Mutations in a minibinder against a phage head-tail adapter protein

The target was a phage head-tail adapter protein from Asticcacaulis, or possibly one domain of it.

Target sequence: MNPLKAADLKTPAKIYRLIRTETVYGGSNQAPQYEGTIWGDFQTDVPQESQEFEGETLIRQYAEFTCRSASGIERGGYLKIRGQDWTVLSIDEDQNGTVRVRLGRVH

Starting 82-residue binder: QSEEELEQYIEDLIEYLQDMIEEAEEQGDEEFARAVQELLDQLEENGDLEEFYREAEKLGREYPGSKQLQEMVNNVRSFLAN

The site on the target comprised helical A6 and A7, strand residues K10, T11, P12, K14, Y34, T37 and W39, and loop residues L9 and R82. The binder faced it with helices 1 and 4. All structures and effects came from comparing computed models, and none was measured. Each design was made from the best so far, called the parent, and all mutations were in the binder.

1. Y16F changed a helix 1 residue lying against target P12, T37 and W39, while E22D changed one with no steady contact. Introducing them was predicted to lower binding. F16 kept target T37 and W39 but left P12. Binder L13 and E15 gained contacts, while E5 and Y9 lost target K10 and M72 lost target W39. The interface may have shifted unfavorably, though neither mutation could be singled out.

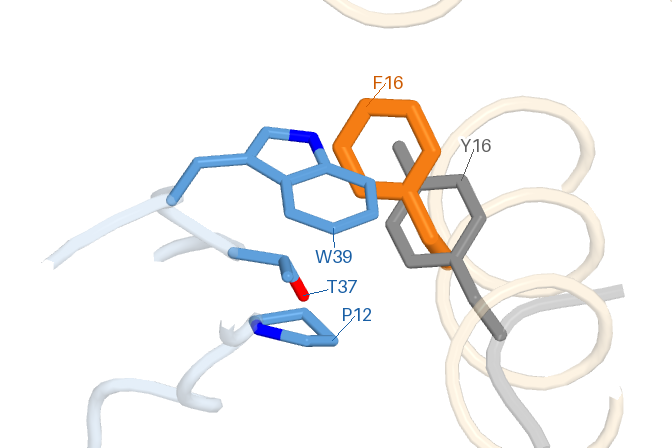
Y16F beside target P12, T37 and W39, with the old side chain gray, the new one orange and target residues blue. Each close-up shows one of several predicted models, with close polar atoms joined by dashes; a bond that most other predictions lack is treated as absent in the text.

2. Y16F was next combined with Y9F, at a helix 1 position touching target K10, and Q18K, away from the interface. With these applied, predicted binding was enhanced. F9 reached both K10 and W39 of the target, and F16 retained all the tyrosine's partners, although binder N75 lost its hydrogen bond to the target L9 backbone. Removing the hydroxyls may have suited this largely nonpolar patch, but the first design showed that Y16F did not guarantee a gain. This design became the parent.

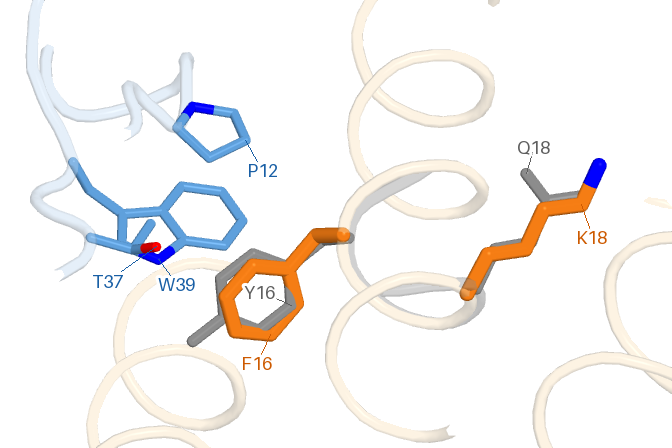
Y16F and Q18K, shown with target P12, T37 and W39.

3. Q8F, E23D and N82E replaced residues that had, respectively, rested on target R82, grazed target Y34 and touched target A7. Carrying them, the binder was expected to attach far less firmly. No reliable bound structure emerged, so the cause remained unclear.

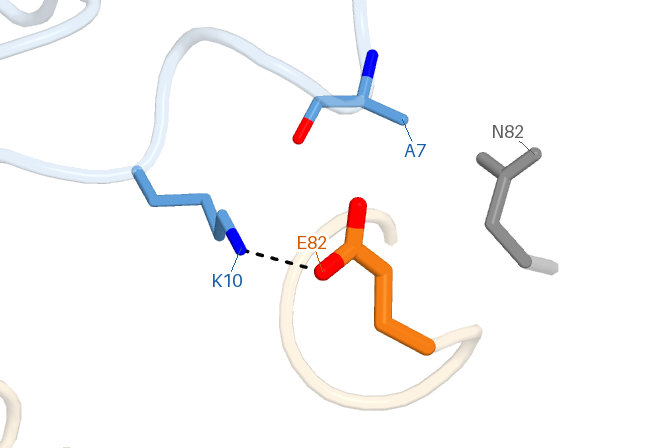
N82E near target A7 and K10.

4. F9I, F16W and N75R altered residues that all contacted target W39, with F9 also on target K10 and F16 on target P12 and T37. With them installed, the design was a far inferior binder in the prediction. It could not be placed with confidence. A branched isoleucine and two larger side chains may together have spoiled the fit around the target tryptophan.

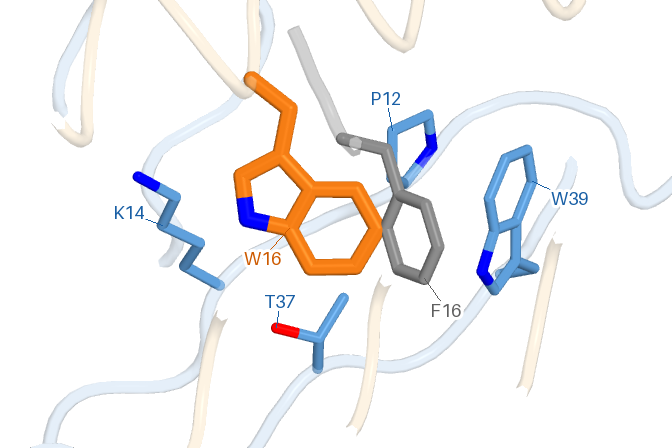
F16W with target P12, K14, T37 and W39.

5. F16M and F79Q removed the rings lying on the target's P12, T37 and W39 patch and on its K10, and D19Y removed the acid paired with target K14. With these in place, the binder was predicted to underperform the parent by a wide margin. Its position on the target was uncertain, plausibly because aromatic packing and a salt bridge had been given up together.

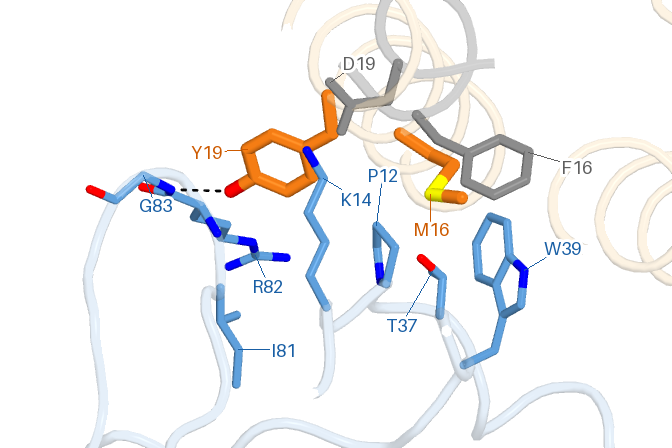
D19Y and F16M among target P12, K14, T37, W39 and R82.

6. S66N changed a loop residue without steady contact, and S78A a helix 4 residue against target A6. Introducing the pair was predicted to raise binding. A78 still touched target A6, and N66 remained off the interface. Alanine favors helices and offers a small nonpolar face to the target's methyl group, a plausible though unisolated explanation. Both mutations were carried forward.

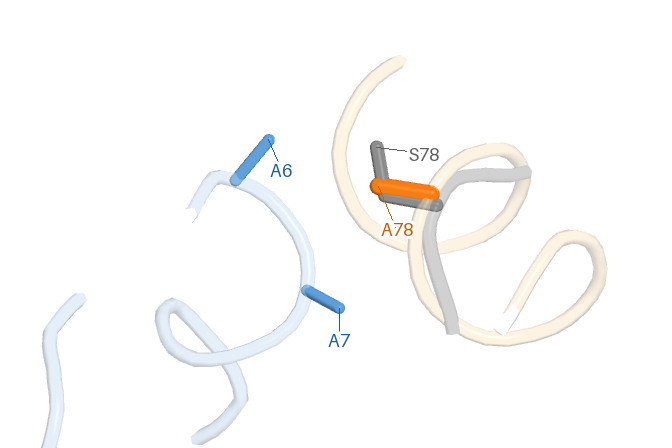
S78A opposite target A6 and A7.

7. E5K reversed a helix 1 charge that had paired with target K10, and A78L enlarged the residue on target A6. With both applied, modelled binding was greatly reduced. K5 made no steady contact. L78 reached target A6 and A7, but binder F9 lost target W39 and binder N82 lost target A7. Charge repulsion, a leucine wedging the surfaces apart, or both could have been responsible.

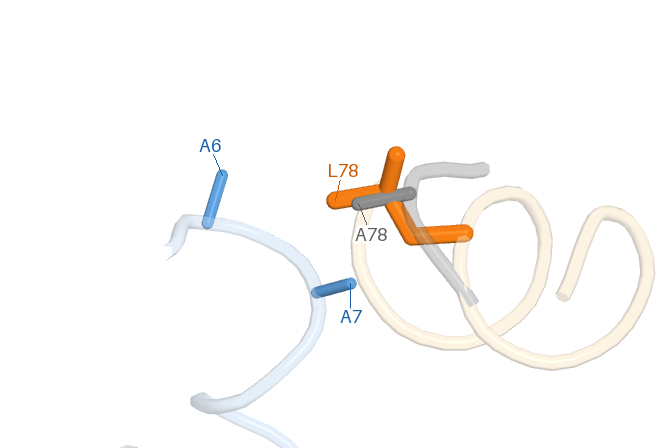
A78L opposite target A6 and A7.

8. E71D and N75V changed helix 4 residues resting on target W39, while Q1P and E23Q changed residues with no steady contact. Carrying all four, the binder was expected to attach more firmly. V75 stayed on target W39, D71 only brushed it, and Q23 grazed target Y34. Binder F9 lost target W39, and P1 made no steady contact. Valine probably suited the indole ring better than a polar amide, although its contribution was not separated from the others. This design became the parent.

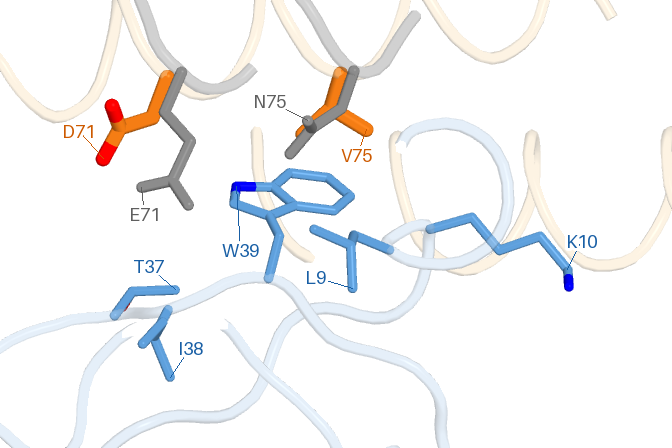
N75V and E71D with target L9, K10, T37 and W39.

9. D12E lengthened the helix 1 acid that lay on target P12 and paired with target R82. It came with E5I, M72I and N82K, at residues that had grazed target K10, packed on target W39 and touched target A7, respectively. With these installed, the design was computed to be a far inferior binder. No dependable complex was obtained. The longer acid or the branched isoleucine at 72 may have fitted poorly.

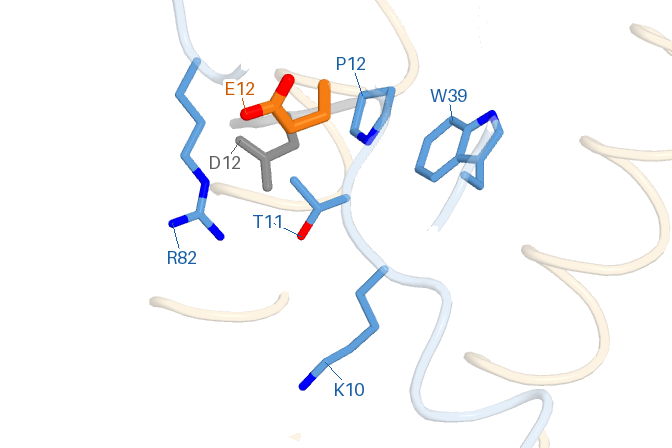
D12E beside target K10, T11, P12, W39 and R82.

10. E5I, at the residue grazing target K10, was paired with Q8E, at the residue resting on target R82. With these in place, the binder was predicted to fall far short of the parent. E8 kept its packing and added a salt bridge to target R82, while I5 had no steady contact. These contacts did not explain the decline, though E5 may have contributed a longer-range attraction to the target lysine.

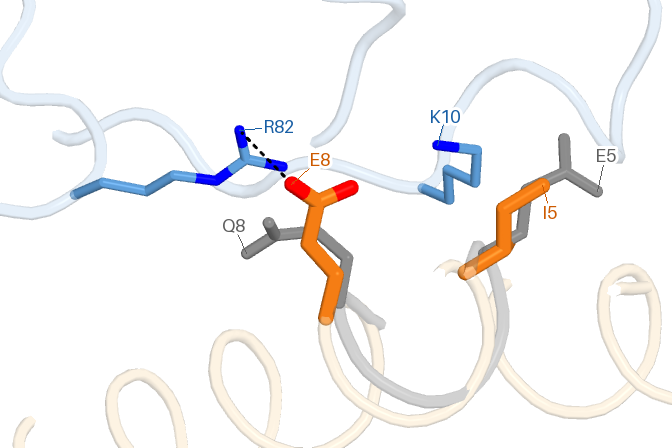
Q8E and E5I with target K10 and R82.

11. Q8E was then combined with D12N, changing both residues that contacted target R82 and neutralizing its salt-bridge partner. Introducing them was predicted to lower binding. E8 took over the bridge, while N12 stayed on target P12 and hydrogen-bonded to the target K10 backbone. Binder E15 gained a hydrogen bond to the target G83 backbone, and binder Q23 and Q68 engaged target Y34. The added contacts did not compensate, suggesting that the acid was better placed at position 12.

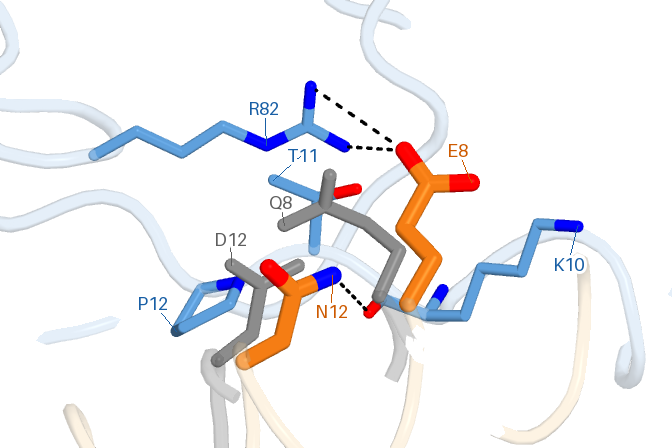
D12N and Q8E with target K10, T11, P12 and R82.

12. D12K reversed the charge facing target R82. It was accompanied by M72K at the residue on target W39, and by E5I and F79R at residues beside target K10. With these applied, predicted binding was sharply reduced. The model gave no trustworthy arrangement, perhaps because the added positive charges opposed an already basic site.

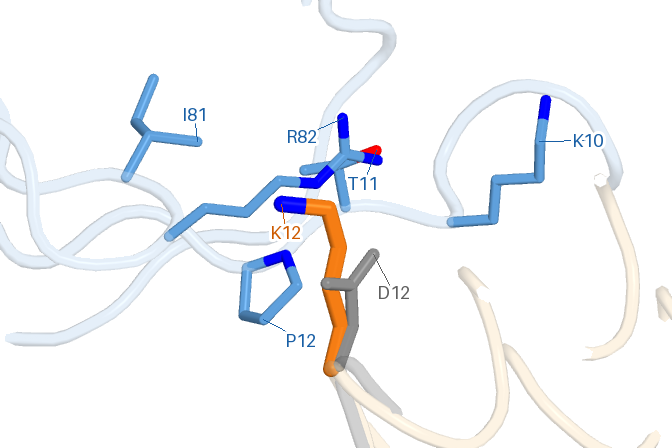
D12K laid onto the parent's pose, near target K10, P12 and R82.

13. F16L replaced the ring on target P12, T37 and W39, and D71N neutralized a residue brushing target W39. Carrying them, the binder was expected to attach far less firmly. N71 kept its light contact, but L16 no longer reached target P12, and binder D12 lost its packing on target R82. Leucine was probably too small to span the patch, though D71N may also have contributed.

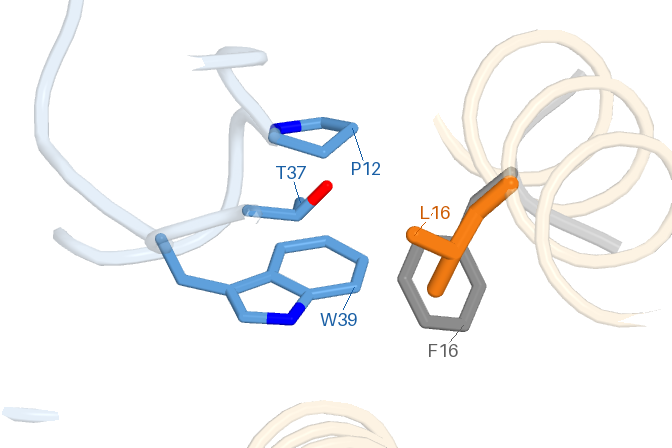
F16L against target P12, T37 and W39.

14. F9Y restored a hydroxyl to the ring on target K10, while A78P and N82D changed the residues on target A6 and A7. With these installed, the design was a far inferior binder in the model. Its placement was unreliable. Proline may have disrupted helix 4, a likelier cause than the tyrosine, which the starting design had accommodated.

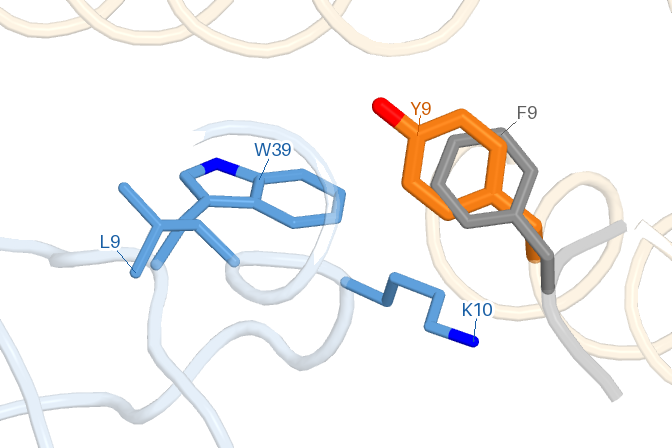
F9Y near target L9, K10 and W39.

15. L13I changed a helix 1 residue that grazed target W39, and F79W enlarged the ring on target K10. With both in place, the binder was predicted to roughly match the parent. Each position kept its contact, and binder Q68 gained a hydrogen bond to target Y34. Either ring could presumably lie along the lysine's hydrocarbon chain. The parent was retained.

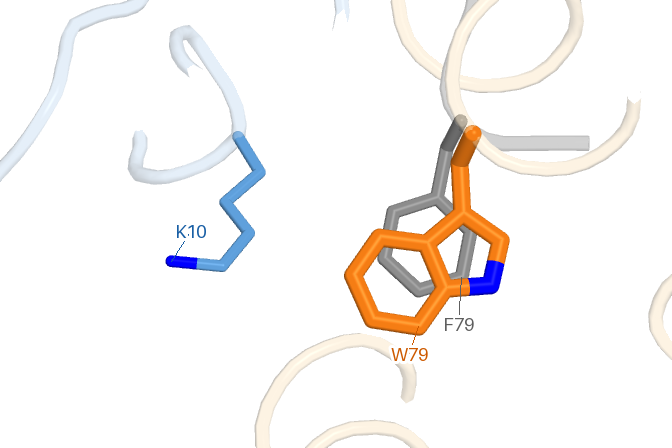
F79W against target K10.

16. D12E and F16L altered the neighbors on target P12, which also contacted target R82 and target T37 and W39, respectively. D71N and V75R changed further residues at target W39. Introducing the set was predicted to lower binding greatly. No confident structure resulted. F16L and D71N had already fared badly together, so the effects of D12E and V75R could not be judged.

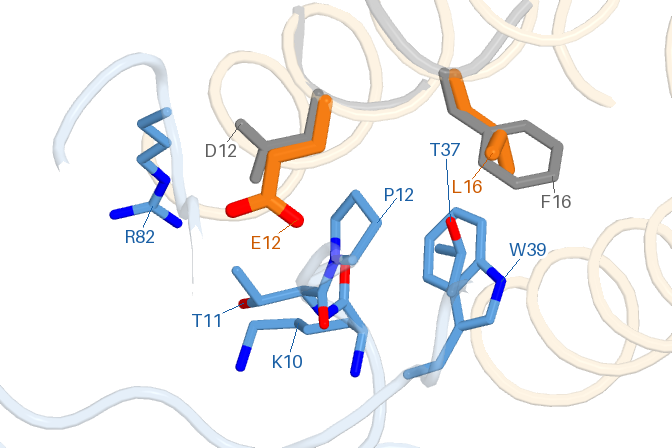
D12E and F16L laid onto the parent's pose, with target P12, T37, W39 and R82.

The best design overall was design 8, which carried Q1P, Y9F, Y16F, Q18K, E23Q, S66N, E71D, N75V and S78A. It was predicted to bind far better than the start, with a confidently modelled interface.

Final sequence: PSEEELEQFIEDLIEFLKDMIEQAEEQGDEEFARAVQELLDQLEENGDLEEFYREAEKLGREYPGNKQLQDMVNVVRAFLAN

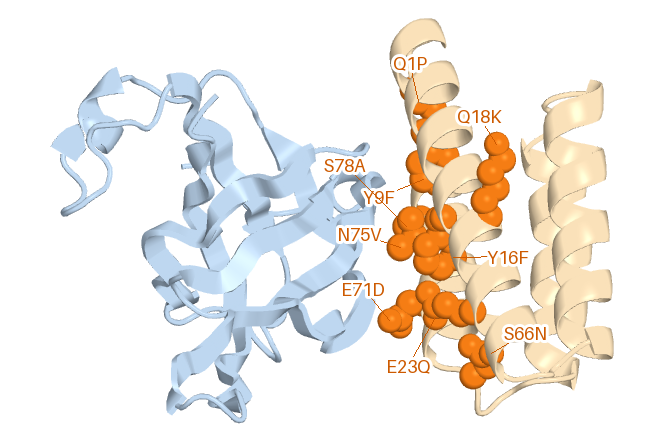
The final complex, with the target pale blue, the binder pale orange and side chains differing from the start as orange spheres.

Although no mutation was tested alone, the predictions favored nonpolar packing flanked by well-placed acids. Binder F16 spanned target P12, T37 and W39, with M72 and V75 also covering W39. Target K10 suited aromatic rings, with phenylalanine at binder position 9 and phenylalanine or tryptophan at 79. Binder D12 and D19 paired with target R82 and K14, while neutral Q8 rested on R82. Target A6 and A7 suited a small alanine at binder position 78 and asparagine at 82.

The predictions disfavored designs that put leucine, methionine or tryptophan at binder position 16, leucine or proline at 78, or positive charge at 5, 12, 72, 75 or 79. Every design replacing binder E5 or D12 also fared worse, and adding an acid at position 8 did not make up for either loss.